# Redesigning a minibinder against GrpE

The target was protein GrpE from the Parcubacteria group.

Target sequence: MKKNNMAEEKKDLNEQSGNSENNAVNVPDEAKALSDKSSGAGTAADNKSDEKTLEEKYKRALADYQNLLKQTAKEKMEFALFANELMLKEILPVYDHLKMAVEHHSGESTDEWITGVKHVVKQFKDVLEKIGVEEIKVKDKEYDHNIMEAISNEEIEDKSLDGKVAKLVKAGYKLNGKVIAAAKVVVYKVK

Starting binder sequence: SLEDLQKELVSILRKVLSGYGDKYKKVQEILLDFLEKAVEEDVDDDEAEEVMDYVIDNASDDFDLFVVKVMLNLFQFFFEIIREIRKYLKKLKN

A model of the two together, with the target as the first chain:
């Protein structure tokens, strides 16, 4: 099995200079110390040229470091989202099954075990929402291939319903706006 | 049944965590052992925090701490649900 470990390499900050226009990032204390208390001495041309080159290298190194921090944060975010997506692919079928069990229950609403299952469904929903999961709404909508998958058609005579969702067969989900499971629907089609 | 659901949730977390490979096997075992405890016993948020802190504090130099924290976040998702199921199962028993 392939590992998802990211190699963390010791970063050697050379005397590169750079622009910190990107995201606000804390500058390490040693980099700040290098920029403090500058005072010139010696021949102006040689010292000024060496001082400018060193400052340019420092600024470039700072920009490279800040860009690396930005890229690393992006990669960590992507890894965390991917980890959640993998878990959700395993857990969402269980959630769907529980919702169907509640929906198709024909017993008395005061039955204690069905009350417990309804509470568990609510808890699932609350925790899923905390991590950014939302169910794709399909009721009364036109078919949209970006968020839905048509698994069959239902023939009708009413032209006003052509291309609309007839029923939801399997719930679809988004994670932070990304479709991770398309809703599986039946779509009306005029004969 | 709700008991079968708890077992299925433990099995799912086991499958999900096993994808991180043998390098993290100790973390996997600690978290899964605690989750199985949460099926059988009343555990609270303080006990769950202690296990998560133990995992973080005892992460070896070979561990990517960020990966461990992702695993802890996944664990917490399952813990919240399993504990709520247990509360209802106790009500039904009484």
């Amino acid at each position: 099995m392939k590992k998802n470990n990211m190699a963390e390499e010791k970063k050697d900050l050379n005397e590169q200079s750079g622009n910190s226009e990107n995201n606000a990032v804390n500058v390490p204390d040693e980099a700040k110390a290098l920029s403090d208390k500058s005072s010139g001495a010696g021949t102006a041309a040689d010292n000024k040229s060496d001082e400018k080159t060193l400052e340019e290298k420092y600024k470039r190194a700072l920009a490279d470091y800040q860009n690396l921090l930005k890229q690393t944060a992006k990669e960590k975010m992507e890894f965390a989202l991917f980890a959640n997506e993998l878990m959700l692919k395993e857990i969402l079928p269980v959630y769907d099954h529980l919702k169907m069990a509640v929906e198709h229950h024909s017993g008395e609403s005061t039955d204690e075990w069905i009350t417990g299952v309804k509470h568990v469904v609510k808890q699932f929903k609350d925790v899923l929402e905390k991590i950014g999961v939302e169910e794709i709404k399909v009721k009364d909508k036109e078919y949209d291939h970006n968020i839905m998958e048509a698994i069959s058609n239902e023939e009708i005579e009413d032209k006003s319903l052509d291309g609309k969702v007839a029923k939801l067969v399997k719930a679809g989900y988004k994670l932070n706006g990304k479709v991770i499971a398309a809703a599986k629907v039946v779509v009306y089609k005029v004969k | 049944s709700l008991e079968d659901l708890q077992k299925e949730l433990v099995s799912i977390l086991r499958k999900v965590l096993s994808g991180y490979g043998d390098k993290y096997k100790k973390v996997q075992e600690i978290l899964l052992d605690f989750l199985e405890k949460a099926v059988e016993e009343d555990v609270d948020d303080d006990e769950a925090e202690e296990v998560m802190d133990y995992v973080i504090d005892n992460a070896s130099d070979d561990f990517d701490l960020f990966v461990v924290k992702v695993m802890l976040n996944l664990f917490q998702f399952f813990f919240e649900i399993i504990r709520e199921i247990r509360k209802y199962l106790k009500k039904l028993k009484n």

All structures and outcomes here were computed predictions, not measurements.

## Round 1

The binder received tyrosine in place of Gly19 in helix 1 and glutamine in place of Glu84 in helix 4. Gly19 had no regular target contact, whereas Glu84 hydrogen-bonded to target His119 and lay against Gln123.

The variant ranked far lower, leaving the starting design as the incumbent. No reliable arrangement of the complex emerged, and neither substitution could be blamed alone.

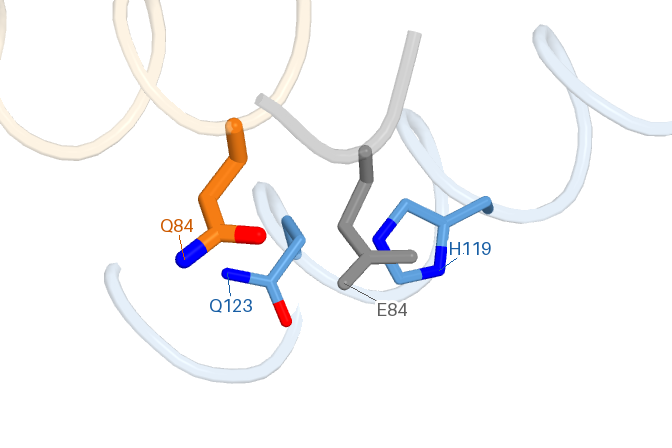
Glutamine (orange) in place of binder Glu84 (gray), with target His119 and Gln123 (blue). Here and below, any dashes link polar atoms that lie close in one sampled model; the discussion ignores those that don't recur across predictions.

## Round 2

This round combined glutamine in place of Lys23, a loop residue outside the interface, with phenylalanine in place of Tyr88, which met target Gly116 from helix 4.

The ranking hardly moved, and the incumbent stayed. Phe88 still met Gly116, although binder Val70 lost contact with target Ala80. The tyrosine hydroxyl appeared dispensable.

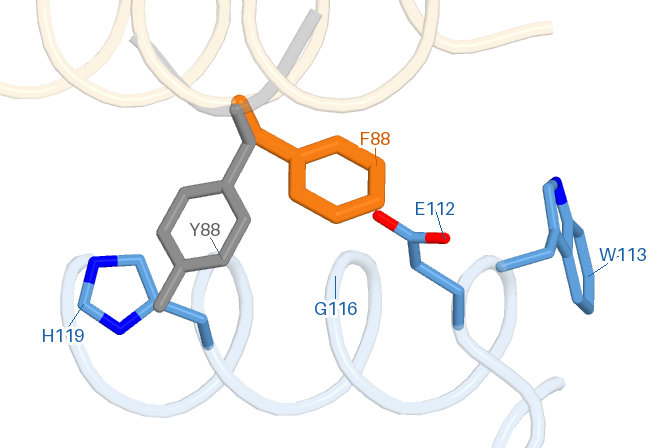
Phenylalanine in place of binder Tyr88, with target Glu112, Trp113, Gly116 and His119.

## Round 3

Aspartate went in place of Phe63, a helix 4 residue without a consistent target partner.

The substitution was expected to hurt and was dropped. Asp63 found no partner either, while binder Leu9 gained contact with target Ile91. These contacts did not explain the decline.

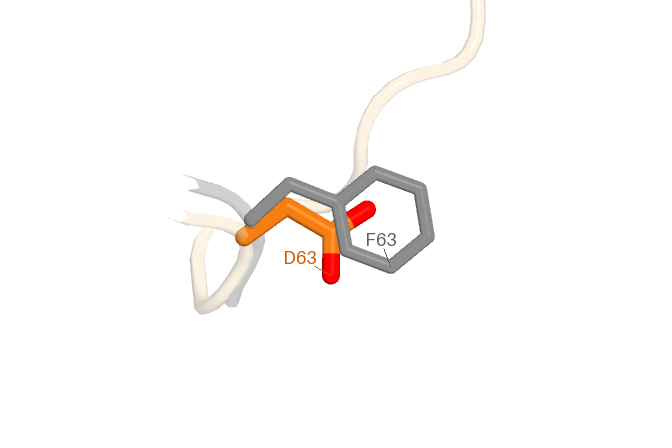
Aspartate in place of binder Phe63, with no target residue near enough to show.

## Round 4

Tryptophan was tried in place of Tyr88, whose ring rested on target Gly116.

The modelled interaction got stronger, and this design became the incumbent. Trp88 covered target Thr115, Gly116 and His119. The binder also shifted, bringing its Ile12 against target Glu90 and its Glu80 against target Val127. Glycine leaves a hollow on a helix surface, and the broad indole probably covered this hollow and its rim better than tyrosine or phenylalanine could.

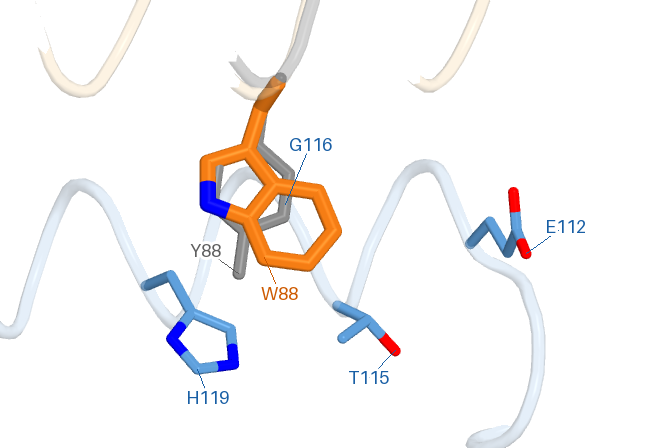
Tryptophan in place of binder Tyr88, with the old binder overlaid on the new pose beside target Glu112, Thr115, Gly116 and His119.

## Round 5

Helix 1 received valine in place of Ile12, which touched target Glu90.

The design ranked far lower and was discarded. The prediction yielded no dependable binding arrangement. Valine is only one carbon smaller, so the position may have required a close fit, either at the interface or within the binder.

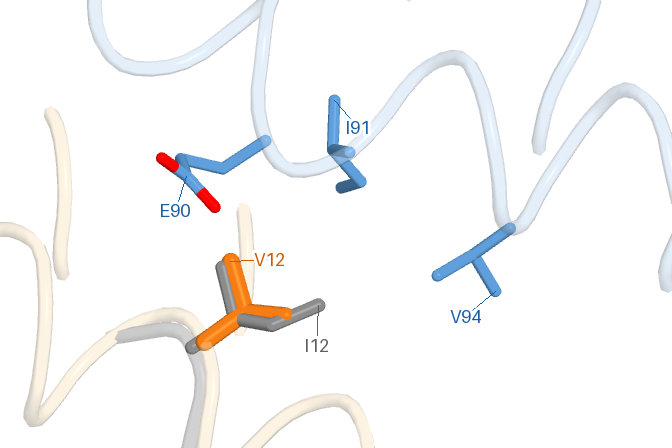
Valine in place of binder Ile12, with target Glu90, Ile91 and Val94.

## Round 6

Serine in place of Asp44, a loop residue clear of the target, accompanied leucine in place of Glu80. From helix 4, Glu80 lay against target Val127 and formed a salt bridge with Lys130.

The modelled interaction got much weaker, so the incumbent stood. The binder moved, Ser44 stayed clear, and Leu80 merely grazed target Gln123. Losing the charge pair was a plausible cause, though the loop substitution could have contributed.

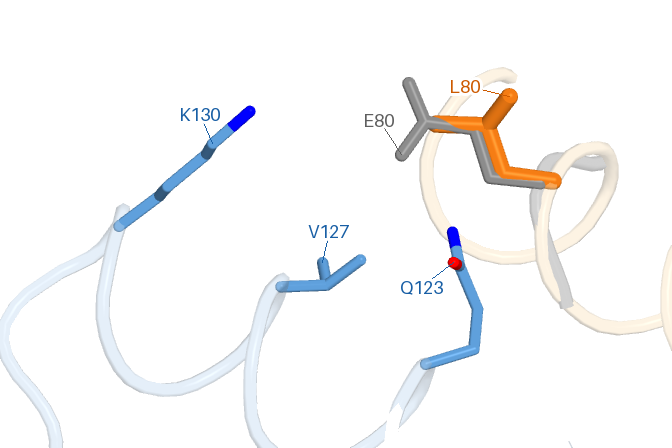
Leucine in place of binder Glu80, with target Gln123, Val127 and Lys130.

## Round 7

The substitutions were aspartate in place of Glu41, a loop residue lacking regular target contact, and valine in place of Leu92, which met target Glu112 and Trp113 from helix 4.

The pair ranked lower and was rejected. In a shifted complex, Asp41 remained unengaged and Val92 only brushed Glu112. The cost could not be assigned to either substitution.

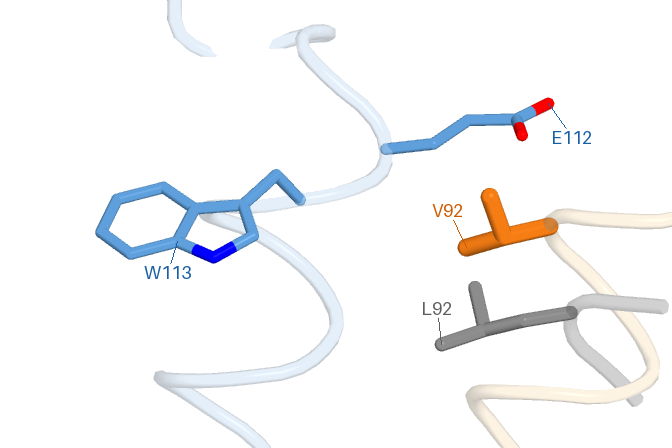
Valine in place of binder Leu92, with target Glu112 and Trp113.

## Round 8

Helix 4 took glutamate in place of Asp62 and glutamine in place of Leu74. Asp62 had no lasting target contact, while Leu74 leaned on target Met87.

Together they were expected to help, and both joined Trp88 in the new incumbent. The binder repositioned, with Glu62 just reaching target Lys76. Gln74 kept the Met87 contact and hydrogen-bonded to target Asn84 and the backbone of Ala83. Glutamine's methylene groups can rest against methionine while its amide engages polar neighbours. That may have explained the gain, but neither substitution was tested alone.

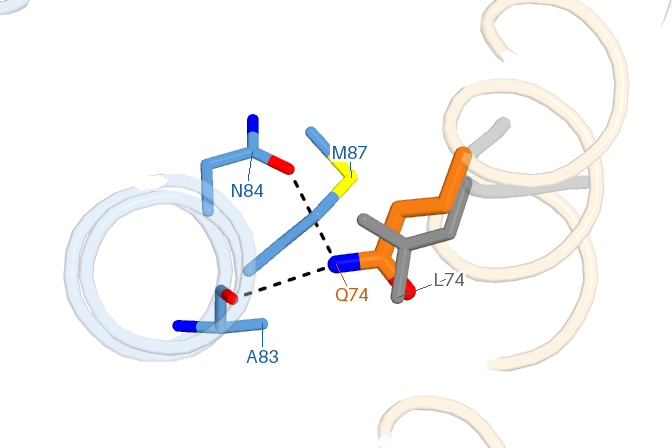
Glutamine in place of binder Leu74, with target Ala83, Asn84 and Met87.

## Round 9

Leucine went in place of Glu8, a helix 1 residue that skimmed target Val94.

The modelled interaction was essentially unchanged, and the incumbent remained. Leu8 settled against Val94, a sensible hydrophobic pairing that brought no evident benefit.

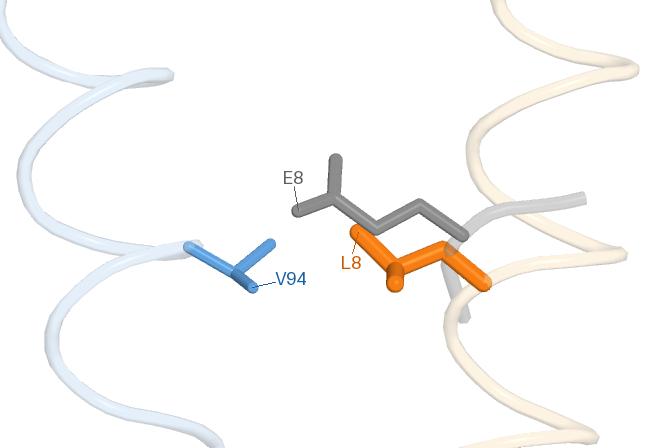
Leucine in place of binder Glu8, with target Val94.

## Round 10

Alanine was tested in place of Ser18, a helix 1 residue off the interface.

It was expected neither to help nor to hurt and was not kept. Ala18 also lay off the interface, suggesting that the hydroxyl mattered little.

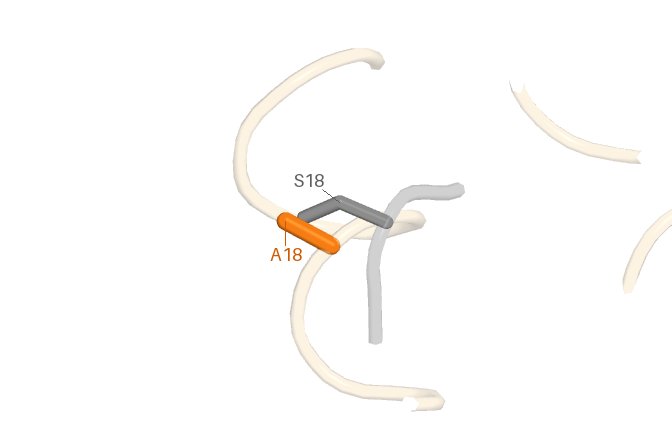
Alanine in place of binder Ser18, with no target residue near enough to show.

## Round 11

Serine was introduced in place of Glu84, which now rested against target Val120 and Gln123.

The variant ranked about level with the incumbent, which stayed. Ser84 retained only Gln123, and binder Ile12 lost contact with target Glu90. Apparently neither that contact nor a long, charged side chain at position 84 was essential.

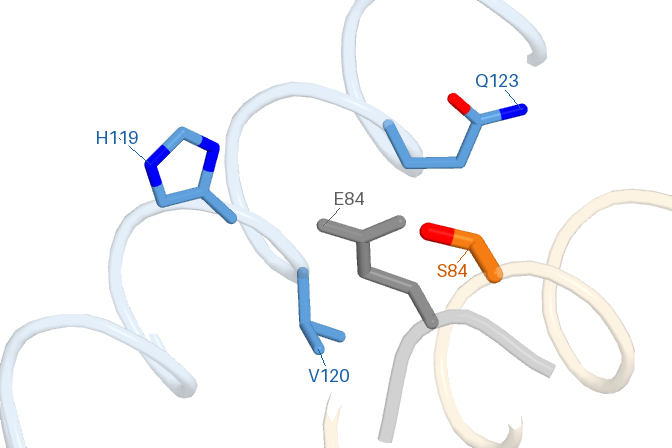
Serine in place of binder Glu84, with target His119, Val120 and Gln123.

## Round 12

Helix 3 received lysine in place of Tyr54, which had no persistent target partner.

The ranking held steady, as did the incumbent. Lys54 also lacked a partner, probably explaining why such different chemistry was tolerated.

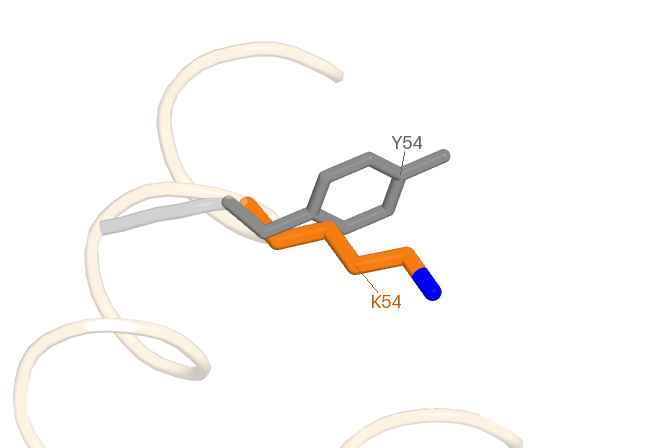
Lysine in place of binder Tyr54, with no target residue near enough to show.

## Round 13

Aspartate in place of Phe63 was paired with serine in place of Glu84. Of the old residues, only Glu84 consistently touched the target, at Val120 and Gln123.

The modelled interaction stayed much the same, and neither was adopted. Asp63 grazed target Lys10, while Ser84 touched target Gln123 and hydrogen-bonded to His119. Binder Gln74 lost its hydrogen bond to target Asn84. These changes may have offset each other or simply mattered little.

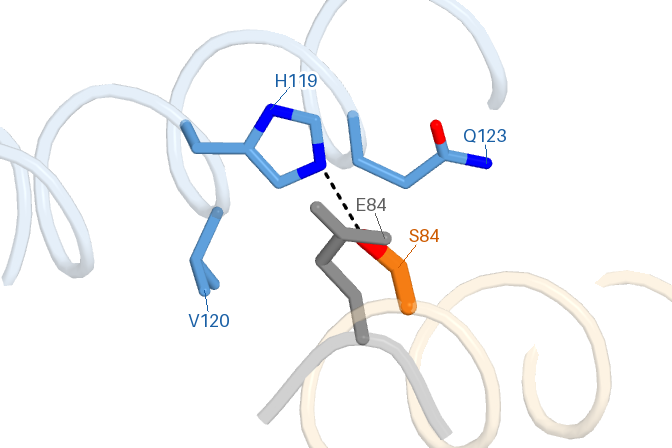
Serine in place of binder Glu84, with target His119, Val120 and Gln123.

## Round 14

Leucine in place of Glu8, which brushed target Val94, came with aspartate in place of the unengaged Phe63.

The combination ranked about the same and was set aside. Leu8 again sat against Val94, and Asp63 lightly touched target Lys76. The penalty for Asp63 in round 3 thus seemed to depend on the surrounding design.

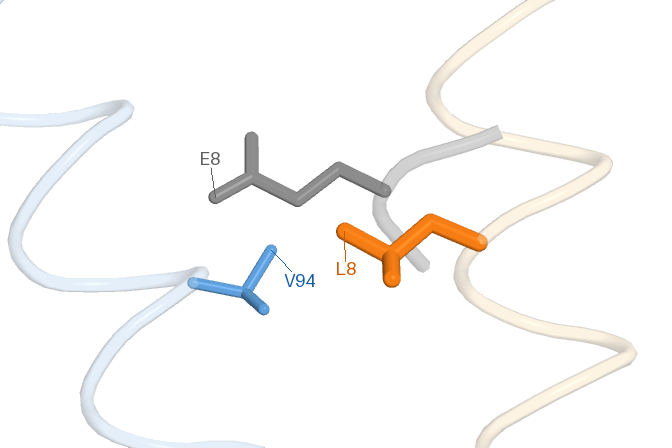
Leucine in place of binder Glu8, with target Val94.

## Round 15

Histidine went in place of Leu92, which lay against target Glu112 and Trp113.

The substitution was expected to make little difference, and the incumbent held. His92 only skimmed Glu112. Binder Leu2 and Ile12 gained contacts with target Gly116 and Ile91, respectively, while binder Glu84 traded its contact with target Val120 for a hydrogen bond to His119. These adjustments may have compensated.

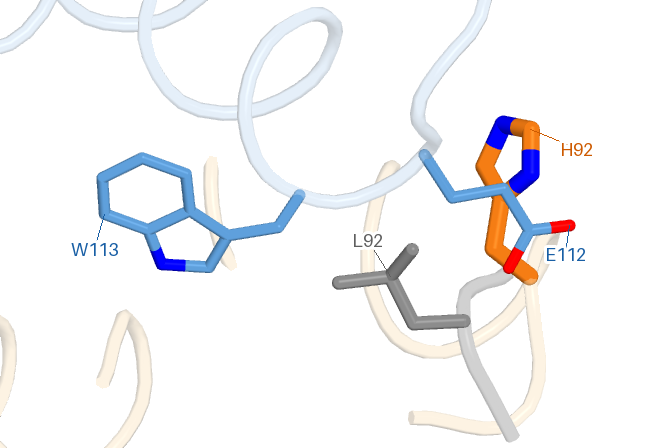
Histidine in place of binder Leu92, with target Glu112 and Trp113.

## Round 16

Helix 4 received asparagine in place of both Phe77 and Glu84. Phe77 nestled among target Met87, Ile91, Phe124, Val127, Leu128 and Ile131, while Glu84 met target Val120 and Gln123.

The modelled interaction got far weaker, and both substitutions were discarded. Asn77 kept only Val127, and Asn84 only Gln123. Binder Gln74 lost its bond to target Asn84, and binder Glu80 lost target Val127 and Lys130. Binder Leu2, Leu5 and Val16 newly touched target Gly116, Val120 and Leu86, respectively, without rescuing the design.

Because position 84 had tolerated serine, the likelier cause was a small polar amide failing to fill Phe77's hydrophobic site, although that substitution was never isolated.

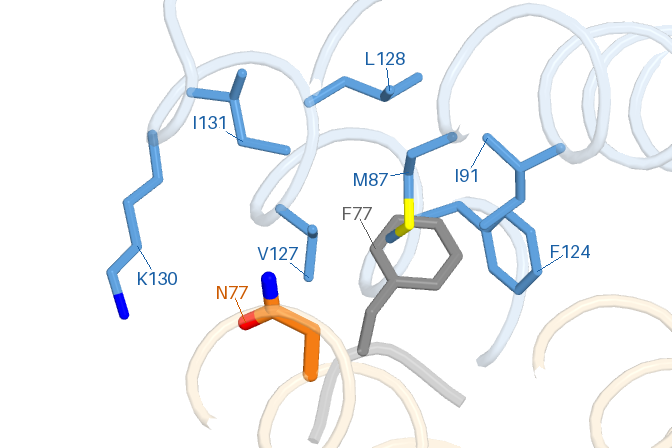
Asparagine in place of binder Phe77, with target Met87, Ile91, Phe124, Val127, Leu128, Lys130 and Ile131.

## Round 17

Glutamate was tried in place of Leu92, the neighbour of target Glu112 and Trp113.

The ranking scarcely changed, so leucine stayed. Glu92 made only glancing contact with Trp113, suggesting that close hydrophobic contact was unnecessary here.

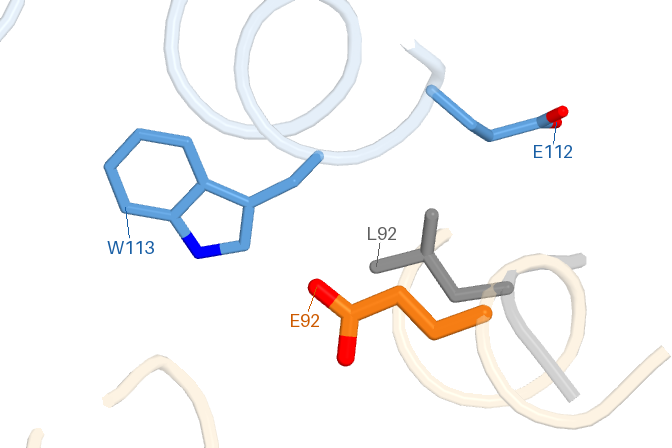
Glutamate in place of binder Leu92, with target Glu112 and Trp113.

## Round 18

Asparagine went in place of Leu92, which still met target Glu112 and Trp113.

The modelled interaction remained comparable, and the incumbent was retained. Asn92 brushed Glu112, binder Leu2 reached target Gly116, and binder Glu84 lost target Val120. Tolerance of histidine, glutamate and asparagine suggested that losing Leu92's contacts did not by itself explain round 7.

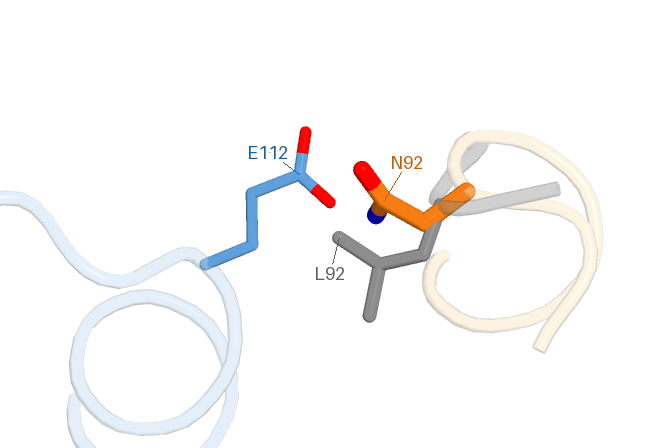
Asparagine in place of binder Leu92, with the old binder overlaid on the new pose beside target Glu112.

## What the predictions favored

The best design came from round 8 and carried Glu62, Gln74 and Trp88. It ranked far higher than the start, with a confidently predicted interface.

Final binder sequence: SLEDLQKELVSILRKVLSGYGDKYKKVQEILLDFLEKAVEEDVDDDEAEEVMDYVIDNASDEFDLFVVKVMLNQFQFFFEIIREIRKWLKKLKN

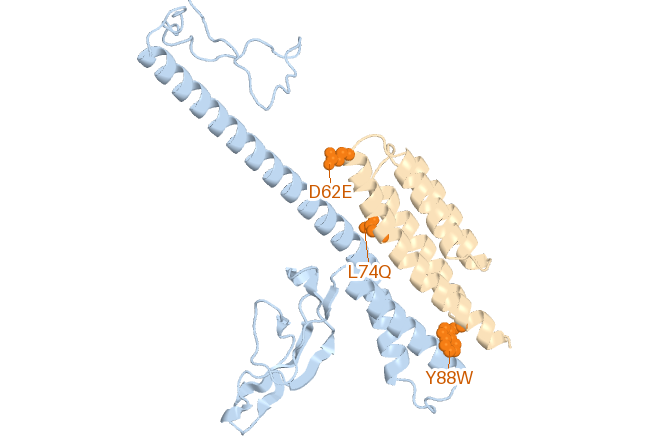
The final complex, with the target pale blue, the binder pale orange and side chains differing from the start as orange spheres.

The predictions favored a hydrophobic face on binder helix 4. Phe77, Phe78, Ile81 and Ile85 covered the target patch around Met87, Ile91, Val120, Phe124 and Val127, while binder Phe66, Val67 and Val70 joined Tyr20 around target Phe79. Helix 1 also supplied Leu5 against target Leu98, Val16 against target Met87, and Lys15 in a salt bridge with target Glu90.

Around this core, the clearest preference was for tryptophan at binder position 88, over target Gly116. Paired substitutions gave less direct support for a hydrogen-bonding glutamine at 74, introduced with Glu62, and an acidic residue at 80 facing target Lys130.

The predictions argued against shortening Ile12 and, less directly, against a small polar residue at 77 or leucine at 80. Tyr19 with Gln84, and Asp41 with Val92, were also combinations to avoid. Binder positions 8, 18, 54, 84 and 92 tolerated the single substitutions tried but gained nothing from them.